The target is tRNA (guanine-N(7)-)-methyltransferase from Opitutaceae, and the binder is a minibinder of 70 residues.

Target sequence: MPPPIEDARAIIANRAAELRAQLAAVPESWTDAVARGGGATLEIGCGHGHFIAAYAQAQPEVPCLAIDILAERLARAQKKLDRAGLRNAVLLRSEARLLLDNLPDWLRLRRVFVLFPDPWPKRRHHKNRLLQPDFLSALARHCVPEARLHFRTDHAPYFAEVQALLHEHPDWVLLDDAPWPFEHETVFQNRAATGYQSCSAQKRRSG

Starting binder sequence, the first template: MTFKDLKNEIKETAKEQIAEGSSPDDAQDKILDVFDKLGFDPKEHILAVLFDIKDSDVAEFLYDKVGFPV

Backbone model:
């Protein structure tokens, strides 16, 4: 009988193969838009798709990619896109690092949204937060020069940690005065009645 | 001990925590205790569990309410 870790790795490998197959099957018009626009917009943790649908509708020439772990969330997001007649957004079932590991070379990112990611409130679990130095490095490798990362949260300690990480990161420059790129009221923003914080960073130019 | 055994125990534990109305912190501790009792490393297995669970209420609970890492 195979060891239990090999069964888990097989499930992950199957998800990765499915990701690669879906990306290989995207319409040529979507691939052409990535090349023409200098990259795609990515939302990590799209939930029921409220943000990505509004973004894709407002930016109909921008190829959009959005991911979430939960299949039911993506099914609802897809229904939302279909009802709006949107053809510029592709939804994938993935975790963020798994996606980055399986992006084809032609699919570069020019804009990344991380909106209200899980804060992992217990200190012993802070190392599991999405925005970590090694994740930021991996993300930058898949971004075009001067790509932008947009982060919003209602968890002030996590916001402060992310600002510090971006300030010190070799691949990212924290932006002080950049306007927020696209405002849309989401379910999470409505729940954060006491407020939220936003920041943006830009990928450093090489050299 | 198999991955299927782990998945089933995680699923059953999650259902118990939902029924009891457990706090996210208490539920998380119970779920992590299952990994420990069965000898599985959460870092190595949790993502596969989340991808393989078919019950959407359990998956939502594990991912959203408990704050499980992904």
């Amino acid at each position: 009988m195979p060891p239990p870790i090999e069964d888990a790795r097989a499930i992950i490998a199957n998800r990765a193969a499915e990701l690669r197959a879906q990306l290989a099957a995207v319409p040529e018009s979507w691939t052409d838009a990535v090349a023409r626009g200098g990259g795609a917009t990515l939302e990590i943790g799209c939930g029921h798709g409220h943000f990505i649908a509004a973004y894709a509708q407002a930016q109909p020439e921008v190829p959009c990619l959005a991911i979430d772990i939960l299949a039911e969330r993506l099914a609802r997001a897809q229904k939302k896109l279909d009802r709006a007649g949107l053809r510029n957004a592709v939804l994938l079932r993935s975790e963020a690092r798994l996606l980055l590991d399986n992006l084809p070379d032609w699919l570069r990112l020019r804009r990344v949204f991380v909106l209200f990611p899980d804060p992992w409130p217990k200190r012993r679990h802070h190392k599991n937060r999405l925005l970590q130095p090694d994740f930021l490095s991996a993300l930058a490798r898949h971004c075009v020069p001067e790509a932008r990362l947009h982060f919003r949260t209602d968890h002030a300690p996590y916001f402060a940690e992310v600002q510090a990480l971006l300030h010190e990161h070799p691949d990212w420059v924290l932006l002080d005065d950049a306007p927020w790129p696209f405002e849309h009221e989401t379910v999470f923003q409505n729940r954060a009645a006491t407020g939220y914080q936003s920041c943006s960073a830009q990928k450093r130019r090489s050299g | 001990m198999t991955f299927k055994d782990l998945k089933n125990e995680i699923k059953e534990t999650a259902k118990e925590q939902i029924a009891e109305g457990s706090s996210p912190d208490d539920a998380q501790d119970k779920i992590l205790d299952v990994f420990d009792k069965l000898g599985f490393d959460p870092k190595e297995h949790i993502l596969a569990v989340l991808f393989d669970i078919k019950d959407s209420d359990v998956a939502e609970f594990l991912y959203d309410k408990v704050g499980f890492p992904v």

The structures, contacts and binding changes described here are what a computational model predicts, not what was observed.

The first variant carried a single mutation, H45F. His45 sat in the binder's third helix, where it packed against the target's Ile5. As long as H45F was included, the binder was predicted to outbind the template, by a plain margin. Phe45 kept the contact with Ile5 and added the target's Pro4 and Ala8. The likely reason is that a larger, fully nonpolar ring suits this greasy patch better than a polar imidazole does. H45F was carried forward into the template.

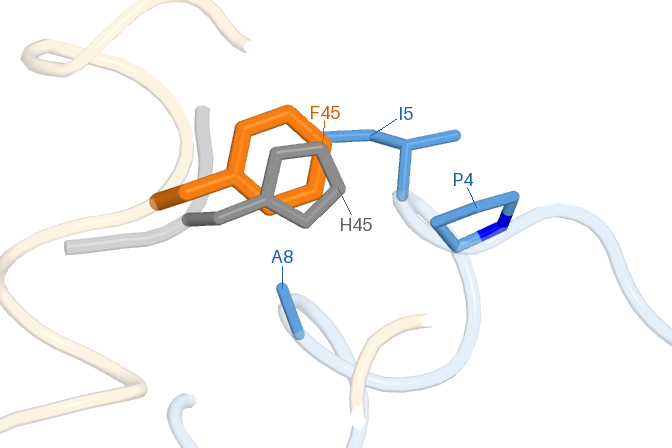
H45F, with the old side chain in gray, the new one in orange and the target's Pro4, Ile5 and Ala8 in blue. The close-ups each come from a single predicted structure, whose polar contacts are dashed; the text counts only contacts that most of the models share.

The next variant combined D52E and S56T. Asp52, in helix 3, packed against the target's Ile11, while Ser56, at the start of helix 4, hydrogen-bonded to the target's Glu72. The predicted change in binding for the pair was essentially none, and the template stayed as it was. Glu52 still lay against Ile11, and Thr56 still touched Glu72, though without the hydrogen bond. Both mutations are conservative, one acid for another and one small hydroxyl residue for another, which probably explains the similar result.

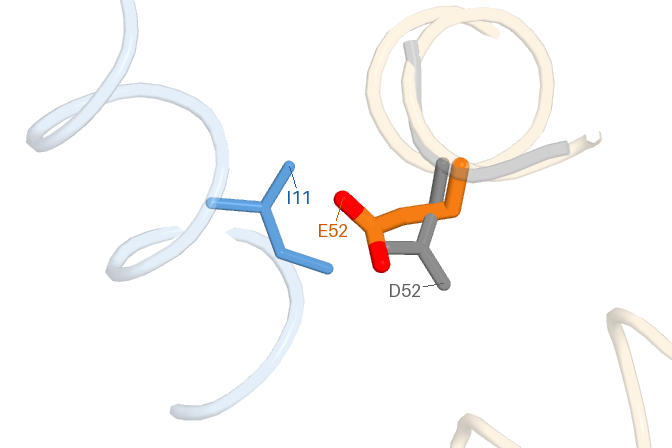
D52E beside the target's Ile11.

E60P came next. Glu60 lay well inside helix 4, packing on the target's Leu70 and Arg73 and forming a salt bridge with Arg73. Consider E60P: relative to the template, the predicted affinity of this binder for the target was lowered, and by a large amount. Pro60 made no steady contact with the target. Proline brings no negative charge for Arg73 and fits poorly in the middle of a helix, so either fault, or both, may be responsible. The mutation was dropped.

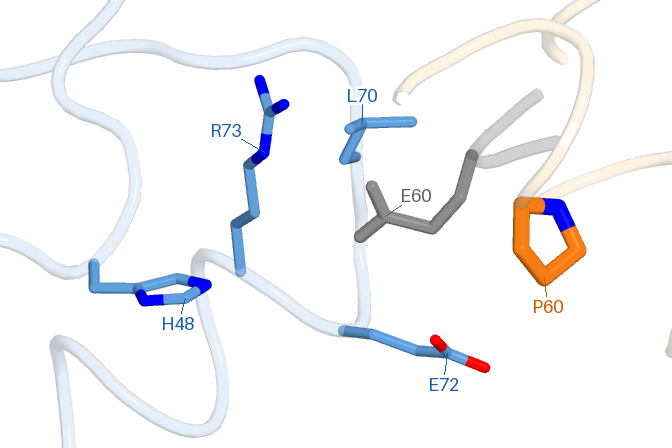
E60P, with the target's His48, Leu70, Glu72 and Arg73.

D33V altered helix 2. In the template, Asp33 formed a salt bridge with the target's Arg124. In terms of predicted binding, D33V was a step backward from the template, plain but not extreme. Val33 had no steady contact with the target, and the binder's Phe68 no longer packed on the target's Trp120. The simplest inference is that valine, having no charge, could not replace the attraction to Arg124. Asp33 was retained.

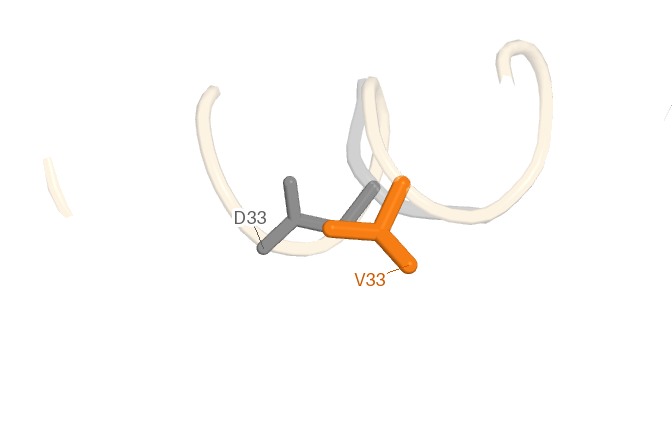
D33V, with the old binder laid onto the new pose; no target residue is close enough to be drawn.

The following variant paired D29L with P69A. Asp29, also in helix 2, formed salt bridges with the target's Lys122 and Arg124, and Pro69, near the end of the chain, packed on Trp120. For D29L with P69A, the model expected binding to hold at about the level of the template, which was left unchanged. Leu29 only grazed Arg124, and Ala69 made slight contact with Asp118 and Trp120. The contacts do not explain why losing two salt bridges appeared to cost so little.

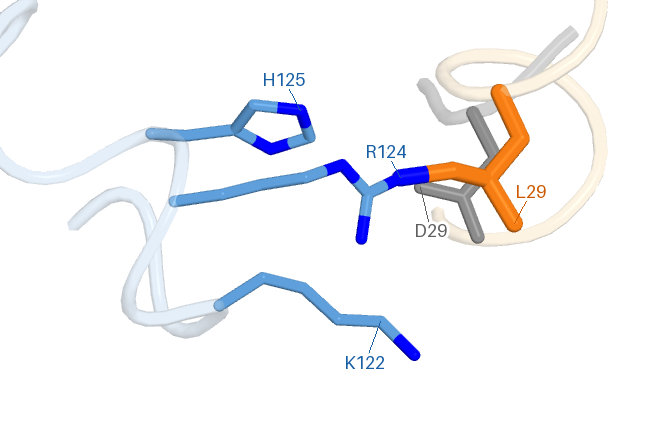
D29L, with the target's Lys122, Arg124 and His125.

L32F and V70Q were then introduced together. Leu32, in helix 2, packed on the target's His125, and Val70, the last residue of the binder, packed on the target's Ile69. As long as both mutations were included, the binder was predicted to outbind the template, again plainly. Phe32 reached Trp120 as well as His125. Gln70 packed on Pro117, its side chain hydrogen-bonded to the backbone of Asp118, and its own backbone paired with that of Ala96. An aromatic ring beside aromatic residues and a polar side chain beside exposed backbone are both reasonable matches, but the two mutations were never separated, so the credit cannot be divided. Both joined H45F in the template.

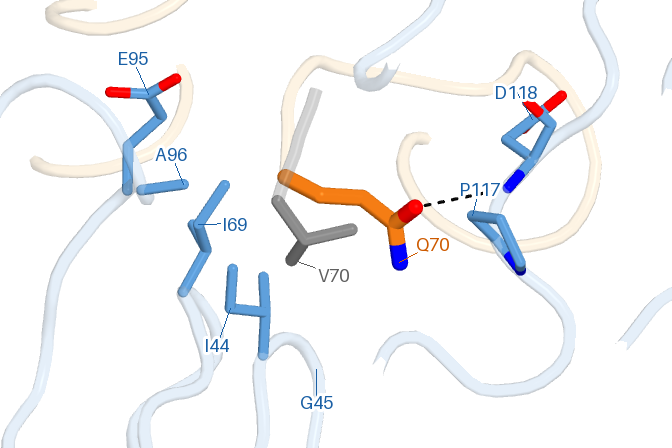
V70Q, with the target's Ile44, Gly45, Ile69, Glu95, Ala96, Pro117 and Asp118.

S56P returned to the start of helix 4, where Ser56 now packed on the target's Glu72 without a hydrogen bond. The predicted change in binding for S56P was negligible, so the template stood. Pro56 also packed on Glu72. Unlike position 60, this one lies in the first turn of its helix, where proline is usually well accommodated.

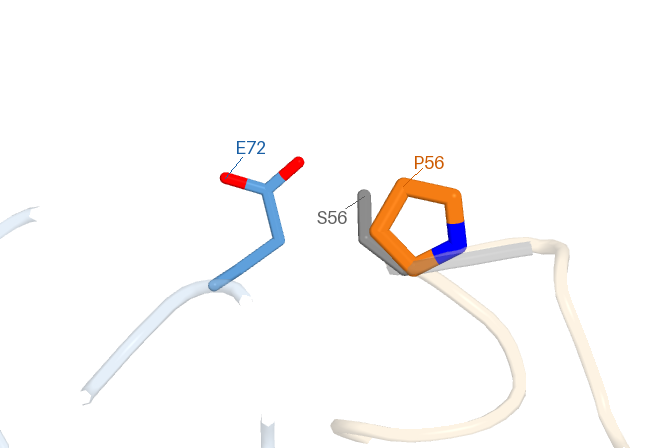
S56P beside the target's Glu72.

T2S and D41E were tested as a pair. Thr2, near the start of the chain, packed on the target's Met1; Asp41, in the loop before helix 3, had no steady contact with the target. Consider the two together: relative to the template, the predicted affinity for the target was lowered. Ser2 merely brushed Pro4, and Glu41 still touched nothing on the target. The contacts do not settle which mutation was at fault, and neither was kept.

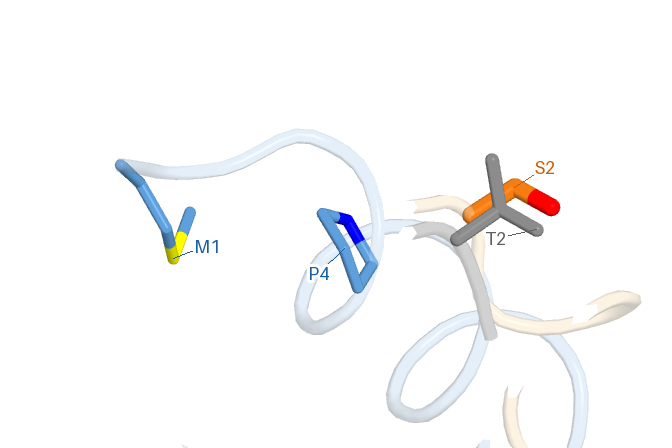
T2S, with the target's Met1 and Pro4.

L50K placed a charge in helix 3, where Leu50 packed on the target's Ile69 and Leu70. In terms of predicted binding, L50K was a large step backward from the template. Lys50 stayed against Ile69 but lost Leu70. A positively charged side chain is probably a poor partner for two nonpolar ones, and Leu50 was kept.

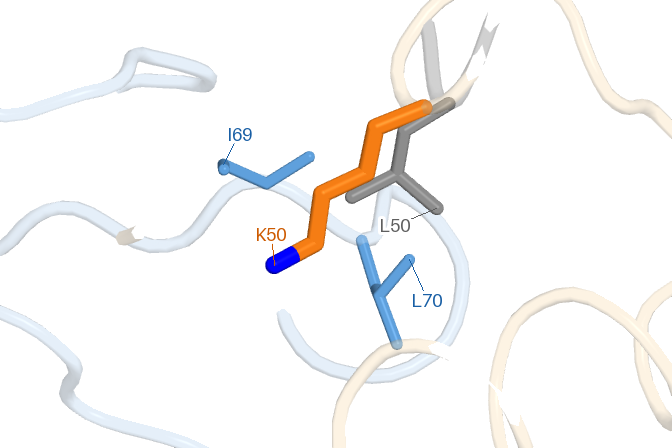
L50K, with the target's Ile69 and Leu70.

T2S was tried again, this time with S56P. As before, Thr2 packed on the target's Met1 and Ser56 on its Glu72. For this pair, the model expected binding to hold, and the template did not change. Ser2 again only skimmed Pro4, while Pro56 kept its place on Glu72. Because T2S was tolerated here, D41E becomes the likelier source of the loss seen when those two were combined, though it was never tested alone.

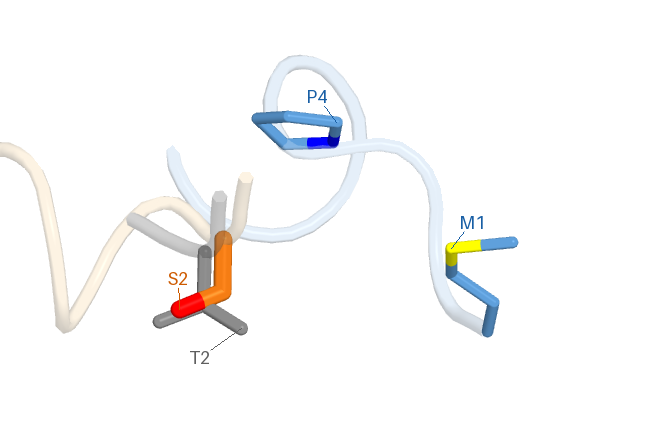
T2S in the variant that also carried S56P, with the target's Met1 and Pro4.

G67L changed the loop after helix 4, where Gly67 made only slight contact with the target's Asp118 and Trp120. As long as G67L was included, the binder was predicted to underperform the template, and by a wide margin. Leu67 did pack on Trp120, but elsewhere Phe3 and Phe40 lost Pro4, and Phe45 lost Ile5. A bulky side chain in place of glycine may have forced the binder to shift, costing more than the new contact returned. The glycine stayed.

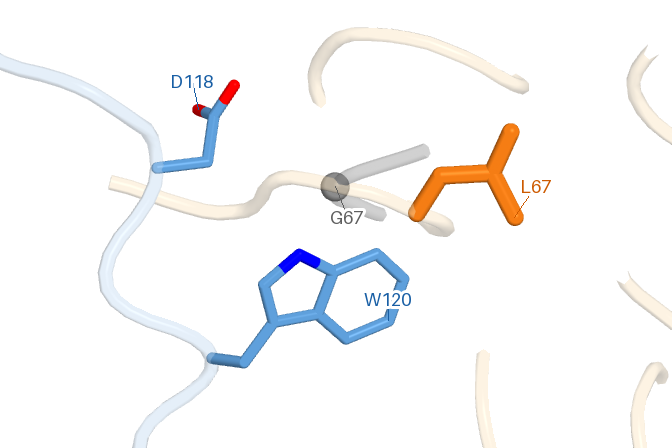
G67L, with the target's Asp118 and Trp120.

Another double variant joined L47A to Q70E. Leu47, in helix 3, packed on the target's Ile12 and Glu95; Gln70 made the contacts with Ala96, Pro117 and Asp118 described above. The predicted change in binding for this pair was a decrease, and the template was kept. Ala47 barely met Ile69 and Glu95, whereas Glu70 preserved the contacts of Gln70 and added Leu130. The shortened side chain at position 47 is thus the more obvious loss, but the pair does not prove it.

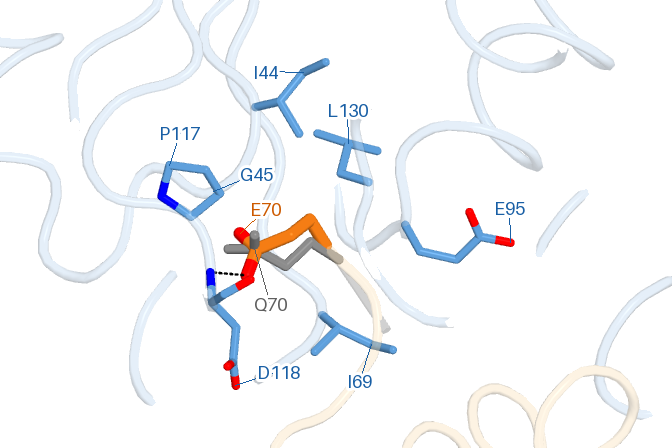
Q70E, with the target's Ile44, Gly45, Ile69, Glu95, Pro117, Asp118 and Leu130.

Q28T and G67H were combined next. Gln28, in helix 2, hydrogen-bonded to the target's His125, and Gly67 lightly touched Asp118 and Trp120. Consider this pair: relative to the template, the predicted affinity was lowered. Thr28, being shorter, hardly reached His125. His67 gained a hydrogen bond to Asp118 and packed on Trp120, yet Phe32 lost His125 and Gln70 lost its backbone pairing with Ala96. Either mutation could have contributed, and neither was carried forward.

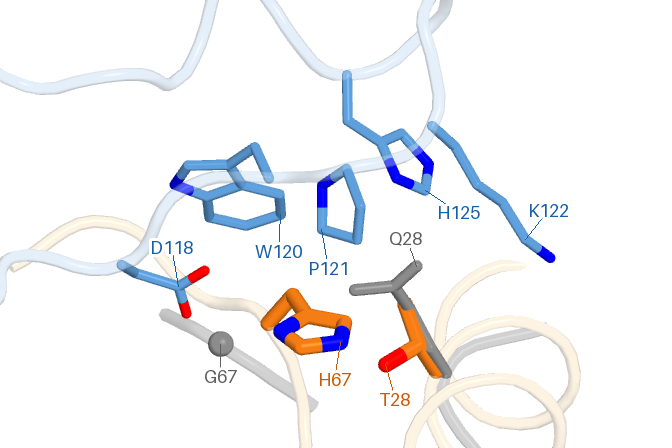
G67H and Q28T, with the target's Asp118, Trp120, Pro121, Lys122 and His125.

E60L was paired with Q70N. Glu60 held the target's Arg73 through a salt bridge and also packed on Leu70, while Gln70 kept its contacts at the end of the chain. In terms of predicted binding, the pair was a step backward from the template. Leu60 scarcely touched Leu70 or Arg73. Asn70, one carbon shorter than glutamine, retained the backbone pairing with Ala96 but lost Pro117 and Asp118, packing on Gly45 instead. Lost charge and lost reach are both plausible causes. The template was unchanged.

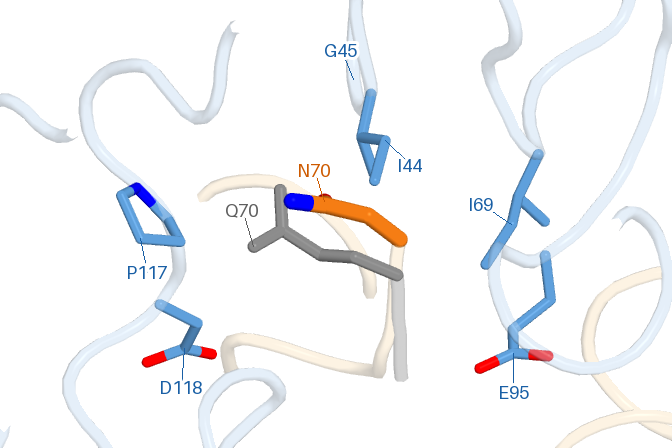
Q70N, with the target's Ile44, Gly45, Ile69, Glu95, Pro117 and Asp118.

D25L and D64A removed two acids at once. Asp25, at the start of helix 2, packed on the target's Lys122 and hydrogen-bonded to it through its own backbone; Asp64, in helix 4, formed a salt bridge with Arg73. For D25L with D64A, the model expected binding to hold, so the template remained. Leu25 kept the backbone hydrogen bond and added Pro121, while Ala64 barely touched Arg73. Glu60 still held Arg73, which may be why Asp64 could be spared.

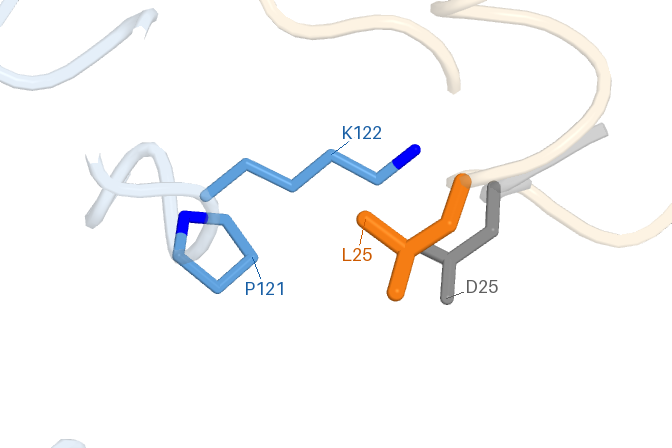
D25L, with the target's Pro121 and Lys122.

F3M and L47K followed. Phe3, in helix 1, packed on the target's Pro4, Asp7, Ala8 and Ile11, and Leu47 packed on Ile12 and Glu95. As long as both mutations were included, the binder was predicted to fall far behind the template. Met3 lost Pro4 but kept the rest. Lys47 formed a salt bridge with Glu95 but gave up Ile12. The new charge pair evidently did not make up for the nonpolar contact lost, although the share due to each mutation is unknown. Both were dropped.

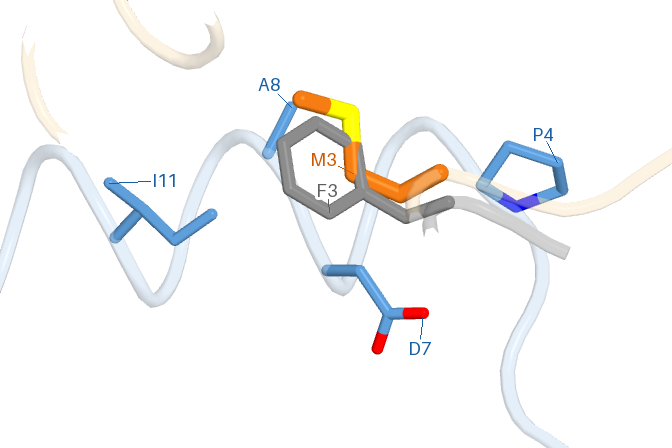
F3M, with the target's Pro4, Asp7, Ala8 and Ile11.

M1F altered the first residue, where Met1 only grazed the target's Pro4. The predicted change in binding for M1F was close to none. Phe1 grazed Pro4 in the same way, so the added ring found little to hold, and the template stood.

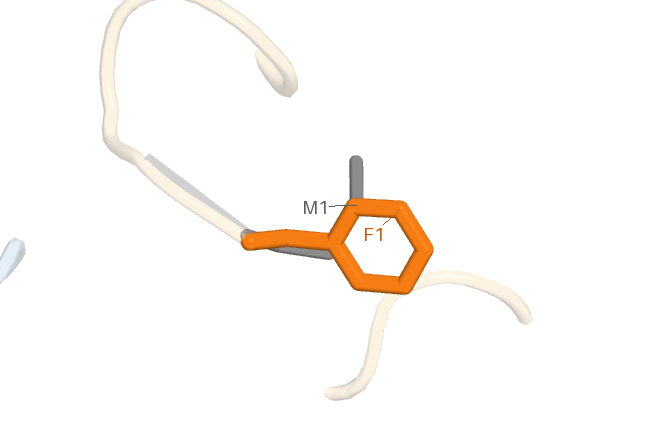
M1F, with no target residue close enough to be drawn.

The overall best was therefore the starting binder with H45F, L32F and V70Q, predicted to bind far better than the start.

Final binder sequence: MTFKDLKNEIKETAKEQIAEGSSPDDAQDKIFDVFDKLGFDPKEFILAVLFDIKDSDVAEFLYDKVGFPQ

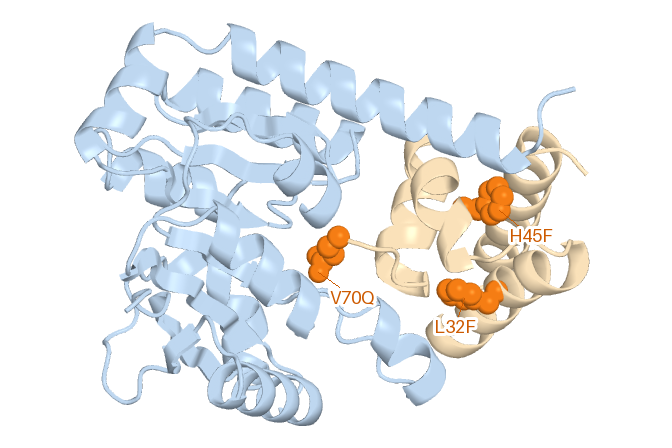
The whole final complex, with the target in pale blue, the binder in pale orange and the side chains that differ from the start as orange spheres.

Taken together, the predictions favor a binder that lays a nonpolar face on this target. Position 45 favors phenylalanine against Pro4, Ile5 and Ala8, and position 50 favors leucine over lysine against Ile69 and Leu70. Phe3 and Leu47 appear to belong to the same face, though they were changed only in company. Around it, acids suit the target's basic residues, but not equally: Glu60 and Asp33 seem to matter, whereas Asp25, Asp29 and Asp64 could be replaced, in pairs, at little predicted cost. Near Trp120 and His125, phenylalanine at position 32 looks favorable, as does glutamine at position 70 beside Ala96, Pro117 and Asp118, with the caution that these two arrived together. Gln28 may help by reaching His125. Positions 1, 2 and 56 tolerated change. The predictions advise against proline within helix 4 at position 60, a charge at position 50 and bulk in place of Gly67, where even new contacts with Trp120 came with weaker predicted binding.